Designing a minibinder against a CheY-like protein

A surface that mixes charged and nonpolar groups poses a double problem: a binder must cover the nonpolar patches without leaving nearby charges cut off from both water and a partner. The site on the target, a CheY-like chemotaxis protein from Povalibacter, was such a surface, with arginines and acidic residues lying among aromatic rings, prolines and alanines.

Target sequence: MKVLIIDDHAPTRALISTWIRSLATEVREISNGRDGLSVCATFKPDIVTLDLRMRLMDGFDTLQALRAQYPDLHVVIVTQADFPDLRRKAAELGAAFFIPKDELRMLRWYLERELQRRSASVG

Starting minibinder, 93 residues: MTKEELVERWGSLPPLEQPREKLAVAEALLEAGGFSERVRERLLGAVAVLKFAVKILEETGDPALNISERGQRDIEEDFASLKEEMRRELAAA

Computed backbone of the complex, before any changes:
Amino acid sequence: MKVLIIDDHAPTRALISTWIRSLATEVREISNGRDGLSVCATFKPDIVTLDLRMRLMDGFDTLQALRAQYPDLHVVIVTQADFPDLRRKAAELGAAFFIPKDELRMLRWYLERELQRRSASVG
Amino acid sequence: MTKEELVERWGSLPPLEQPREKLAVAEALLEAGGFSERVRERLLGAVAVLKFAVKILEETGDPALNISERGQRDIEEDFASLKEEMRRELAAA
């Protein structure tokens, strides 16, 4: 299972990677939405973790583009911007899950479920 | 409550409709201990998910609001599978 981390804060990317690296065959980190969108064509991640607050491109614009270009890609929001209206908008735009940055055990939980599903589906 | 009673209560509660009560059961199961490390880790994951559902409930009145249909199915499947694994471990003890 390949995971792409899109977040413009390096310590946060490292922390996310720490929680999930034992579940992934490869993890790639990108610091902005534009580069994240570009790398999906070659890296072909199974899951993207996406921060909503990035300096160069709005996280919602990135989510919308990922969902439009890669409809089978699972995009999981992982962000400090944990407000009800932002969670609702992310769900409406097709985010698979919304995870506050202080609850990364939820991210690990989600990836374990996705890994189990992929093993059964490929089986 | 015994561990067996807690496991049965876990299974009788809907996964997201009463998240405070389900969370309390998960925390009681963790406190009781005696499960394998695998089950303990699954309970910790369930606690994290349920704490999020409680937060959504408190903010919106609907604990499933902002969780996709796929996410809700993932939770249902995981929580049912967890009950079965706990029952298996209790029977083996």

All structures and binding outcomes described here were computed, and none was measured in an experiment. The binder faced the target with its third and fourth helices and the loop between them. Each step made one swap in the parent, meaning the best design up to that point.

Step 1. R73A shortened an arginine in the binder's fourth helix that had no consistent contact with the target. The swap had a roughly neutral influence on predicted binding. Alanine found no partner either, suggesting that this side chain contributed little to the interface. The starting design remained the parent.

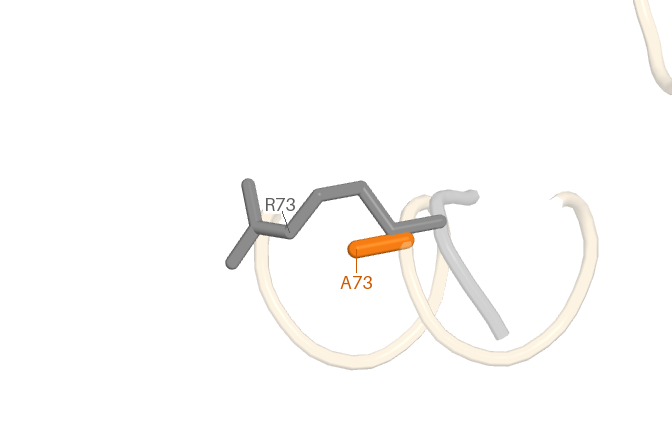
R73A, with the old side chain in gray and the new in orange; target residues, blue in close-ups, are too distant to appear here. The close-ups each come from a single predicted structure, whose polar contacts are dashed; the text follows the consensus of the predictions, so the two can differ.

Step 2. E59Y put tyrosine in place of a third-helix glutamate that lay against target P84 and formed a salt bridge with target R87. Binding of this variant was expected to be far weaker than the parent's. No reliable bound arrangement emerged, so new contacts could not be assessed. Loss of the charge pair, or the bulk of the ring, may have been responsible. Glutamate was retained.

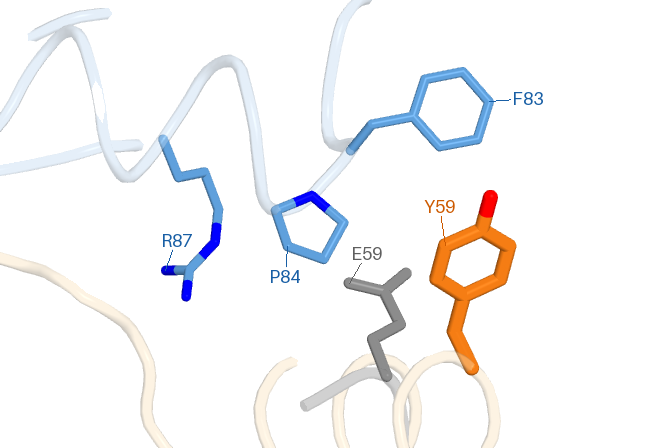
E59Y with target F83, P84 and R87.

Step 3. N66E placed an acid in the binder's loop, where asparagine had rested against target R87. The modelled interface was better than the parent's. Glutamate packed against target P84 and R87 and formed salt bridges with both R87 and R88, so its charge probably suited this pair of arginines. Elsewhere, binder T60 reached target P84, while binder D74 and E77 gained polar contacts with target R113. N66E was carried forward.

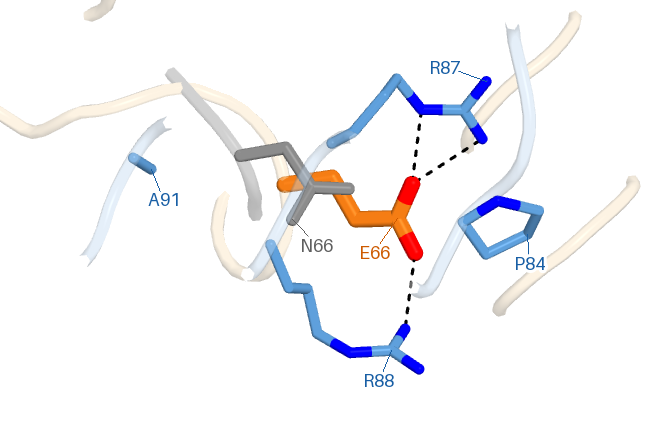
N66E with target P84, R87, R88 and A91.

Step 4. V49A trimmed a third-helix valine that touched target W109. Introducing it brought a steep decline in predicted binding, and the binder could no longer be placed with confidence. The two methyl groups removed had probably supplied close nonpolar contact with the tryptophan ring. The parent kept valine.

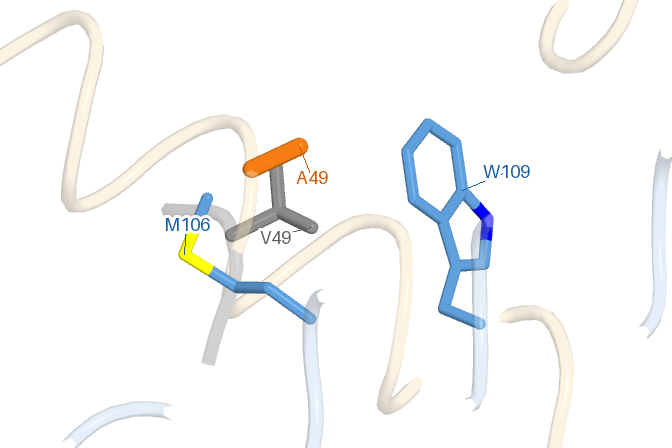
V49A with target M106 and W109.

Step 5. L65K exchanged a loop leucine, which only grazed target R88, for lysine. After the swap, the binder showed a computed gain in affinity over the parent. Lysine was just as marginal a contact, while binder E66 lost its packing against target R87 and binder D74 lost a backbone hydrogen bond with target R113. These contacts did not explain the gain. L65K joined N66E in the parent.

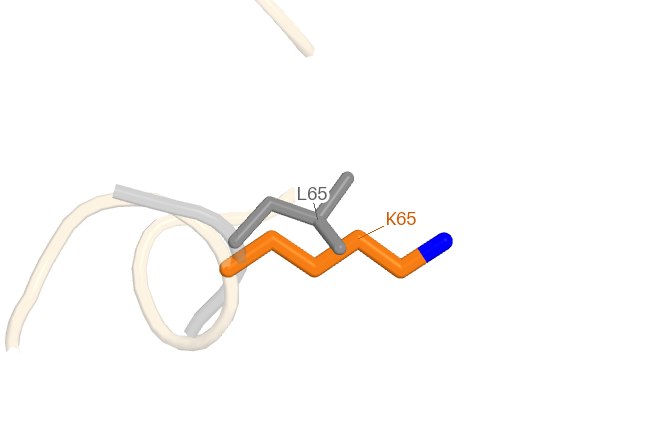
L65K, with no target residue near enough to be drawn.

Step 6. F52E substituted glutamate for a third-helix phenylalanine that lay against target R87, P100 and M106. Its effect was to lower predicted affinity. Glutamate still touched target P100 and M106, but lost R87 and brought negative charge close to target D82. Both lost packing and repulsion may have contributed, and the swap was discarded.

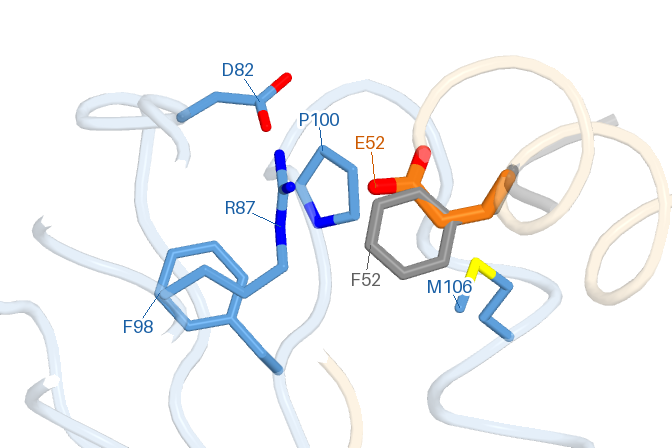
F52E with target D82, R87, F98, P100 and M106.

Step 7. R70S removed a fourth-helix arginine that hydrogen-bonded to target H74 and paired with target E114, although it also lay near the positive charge of target R117. The swap strongly disfavored modelled binding. Serine merely brushed target A96, and binder E66 regained its packing against target R87. Serine was presumably too short to replace the arginine's polar contacts, whose loss seemed to outweigh any relief from repulsion. The parent was unchanged.

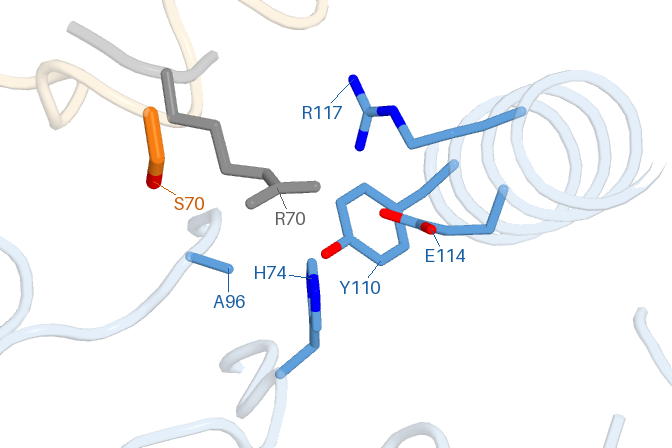
R70S with target H74, A96, Y110, E114 and R117.

Step 8. G71E added a side chain where a fourth-helix glycine had made only glancing contact with target A96 and F97. This variant was expected to bind more weakly than the parent. Glutamate packed against target F97 and hydrogen-bonded to the backbone of target F98. However, binder T60 and E66 lost packing against target P84 and R88, respectively, and binder R70 lost its hydrogen bond to target H74. Making room for glutamate may have shifted the binder. Glycine stayed.

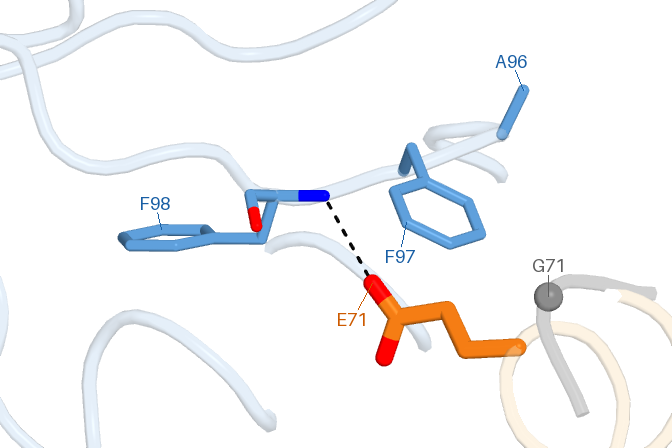
G71E with target A96, F97 and F98.

Step 9. S68P replaced a loop serine that hydrogen-bonded to the backbone of target A96. The predicted interface improved on the parent's. Proline gave up that bond and nestled against target A91, A95, A96 and F97. Binder E66 and I67 gained packing against target R87 and F97, respectively, and the backbones of binder G71 and target A96 formed a hydrogen bond, although binder R70 lost its salt bridge to target E114. The compact ring probably fitted this nonpolar patch and may have steadied the loop. S68P entered the parent.

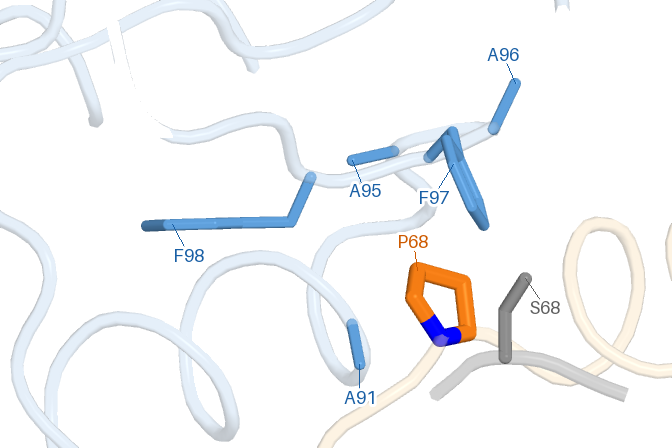
S68P with target A91, A95, A96, F97 and F98.

Step 10. F52V put a small, branched side chain in place of the binder ring that touched target R87, P100 and M106. The result was a decline in computed binding. Valine contacted target P100, E103 and M106 but not R87. Contacts shifted elsewhere too, with binder A48 gaining target M106 and binder P68 losing target A95. Nonpolar character apparently could not substitute for the ring's reach, and the parent kept phenylalanine.

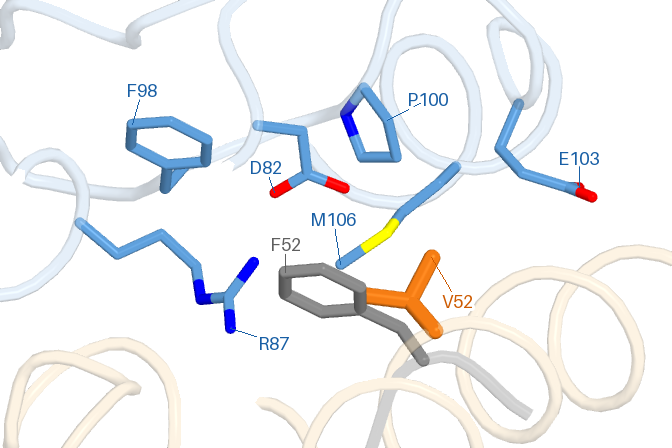
F52V with target D82, R87, F98, P100, E103 and M106.

Step 11. P68M exchanged the loop proline, seated against target A91, A95, A96 and F97, for methionine. Afterward, the binder showed a large loss in predicted affinity relative to the parent. Methionine touched target A90, A91, A95 and F97, but binder F52 and E66 both lost packing against target R87, and E66 also left target P84. A long, flexible side chain probably held the loop less well than proline, which was retained.

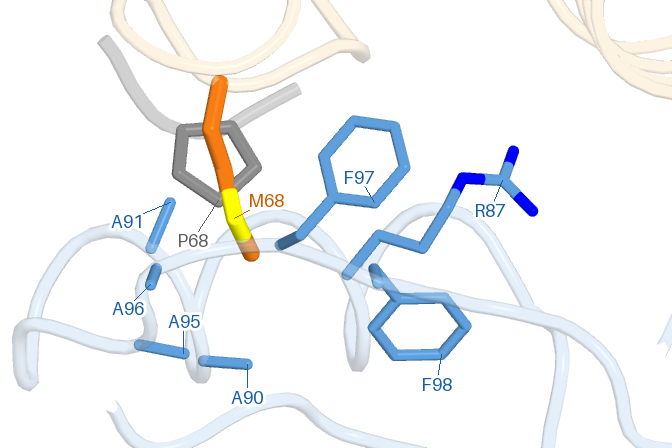
P68M with target R87, A90, A91, A95, A96 and F97.

Step 12. R38A shortened a third-helix arginine that just reached target Q116. This left modelled affinity about the same. Alanine made no lasting contact with the target, suggesting that the original contact had been worth little. The swap was not adopted.

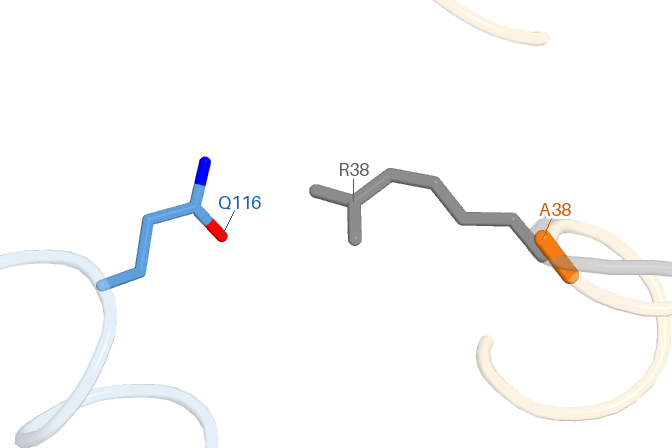
R38A with target Q116.

Step 13. E77D removed one methylene group from a fourth-helix glutamate that formed a salt bridge with target R117. Its influence on predicted binding was essentially neutral. Aspartate had no steady partner, so the bridge appeared dispensable, as charge pairs exposed to water often are. The parent kept glutamate.

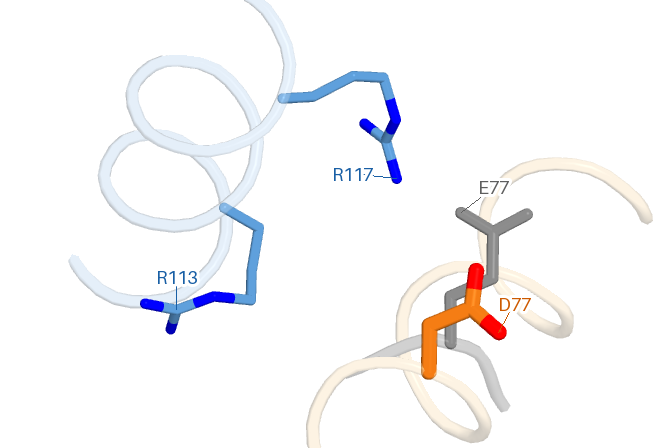
E77D with target R113 and R117.

Step 14. F52L substituted leucine for the binder phenylalanine spanning target R87, P100 and M106. Binding was expected to be weaker than the parent's. Leucine kept target P100 and M106 but missed R87. Binder A48 lost target R105, and the salt bridge to target R113 passed from binder D74 to D78. Every replacement tried at this position had lost target R87, suggesting that the aromatic ring's contact with that arginine mattered. Phenylalanine stayed.

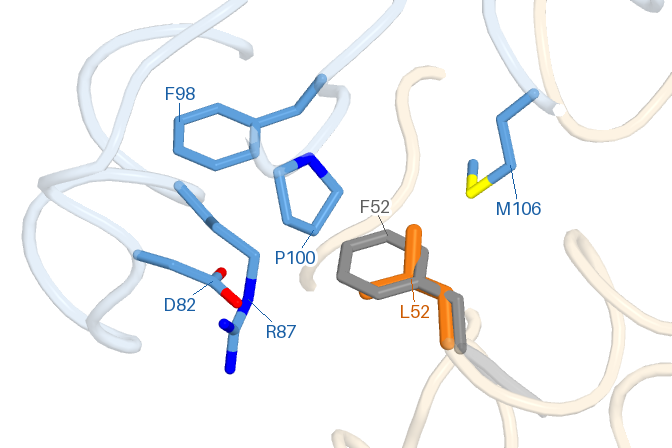
F52L with target D82, R87, F98, P100 and M106.

Step 15. R38H placed histidine where the binder's arginine had skimmed target Q116. The computed interface was about equal to the parent's. Histidine, like alanine, found no consistent partner. Although charge contacts around target R113 rearranged, the binder position again seemed tolerant. The parent was unchanged.

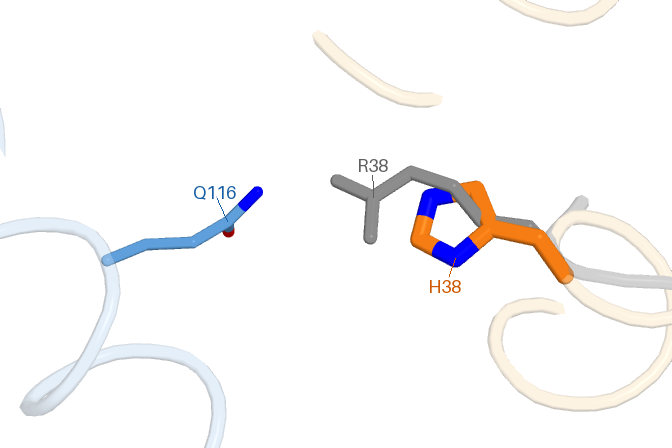
R38H with target Q116.

Step 16. I56Q put a polar amide in place of a third-helix isoleucine that leaned against target R87. Introducing it produced a sharp decline in predicted binding. Glutamine hydrogen-bonded to that arginine, but binder E66 lost packing against target P84 and R88, and binder P68 lost target A91. Isoleucine had probably supported both the arginine and the neighboring binder loop in a way that a hydrogen bond could not. The swap was discarded.

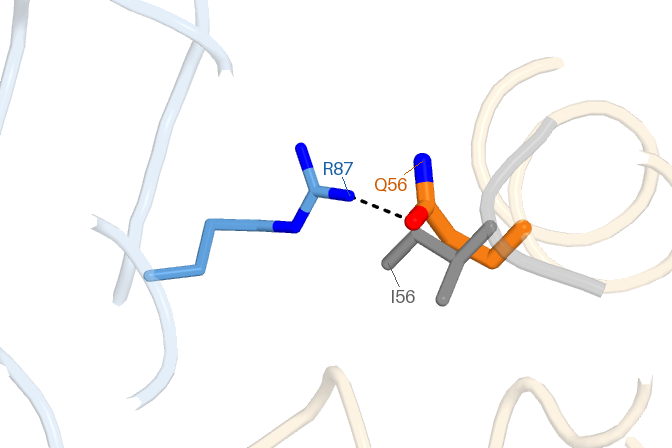
I56Q with target R87.

The best design was therefore the one made in step 9, carrying N66E, L65K and S68P. Its interface was modelled with confidence, and its predicted binding was far better than the starting design's.

Final sequence: MTKEELVERWGSLPPLEQPREKLAVAEALLEAGGFSERVRERLLGAVAVLKFAVKILEETGDPAKEIPERGQRDIEEDFASLKEEMRRELAAA

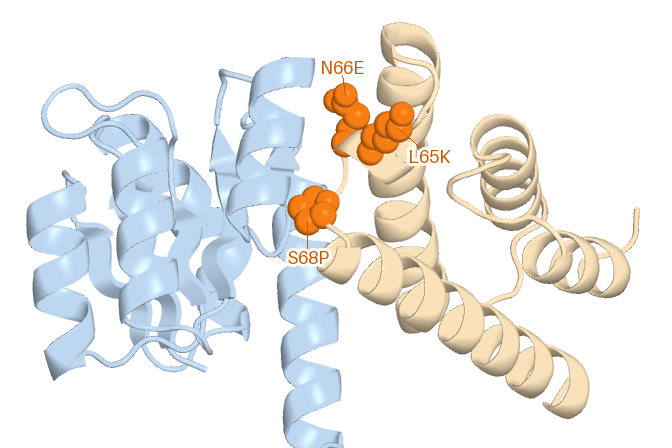
The final complex, with the target in pale blue, the binder in pale orange and the side chains changed from the start as orange spheres.

For this target, the predictions favored surrounding its R87 with both charge and packing: glutamates at binder positions 59 and 66, the latter also pairing with target R88, together with phenylalanine at 52 and isoleucine at 56. They favored valine at binder position 49 against target W109, a compact proline at 68 against target A91, A95, A96 and F97, and a long arginine at 70 reaching target H74. Lysine was preferred to leucine at binder position 65 for no evident reason, while positions 38, 73 and 77 tolerated the swaps tried.

The changes to avoid, on these predictions, were shrinking binder positions 49, 52 or 70, trading the acid at 59 for tyrosine, making 52 or 56 polar, and placing long side chains at 68 or 71. Keeping the binder's loop closely seated appeared to matter more than adding an isolated hydrogen bond.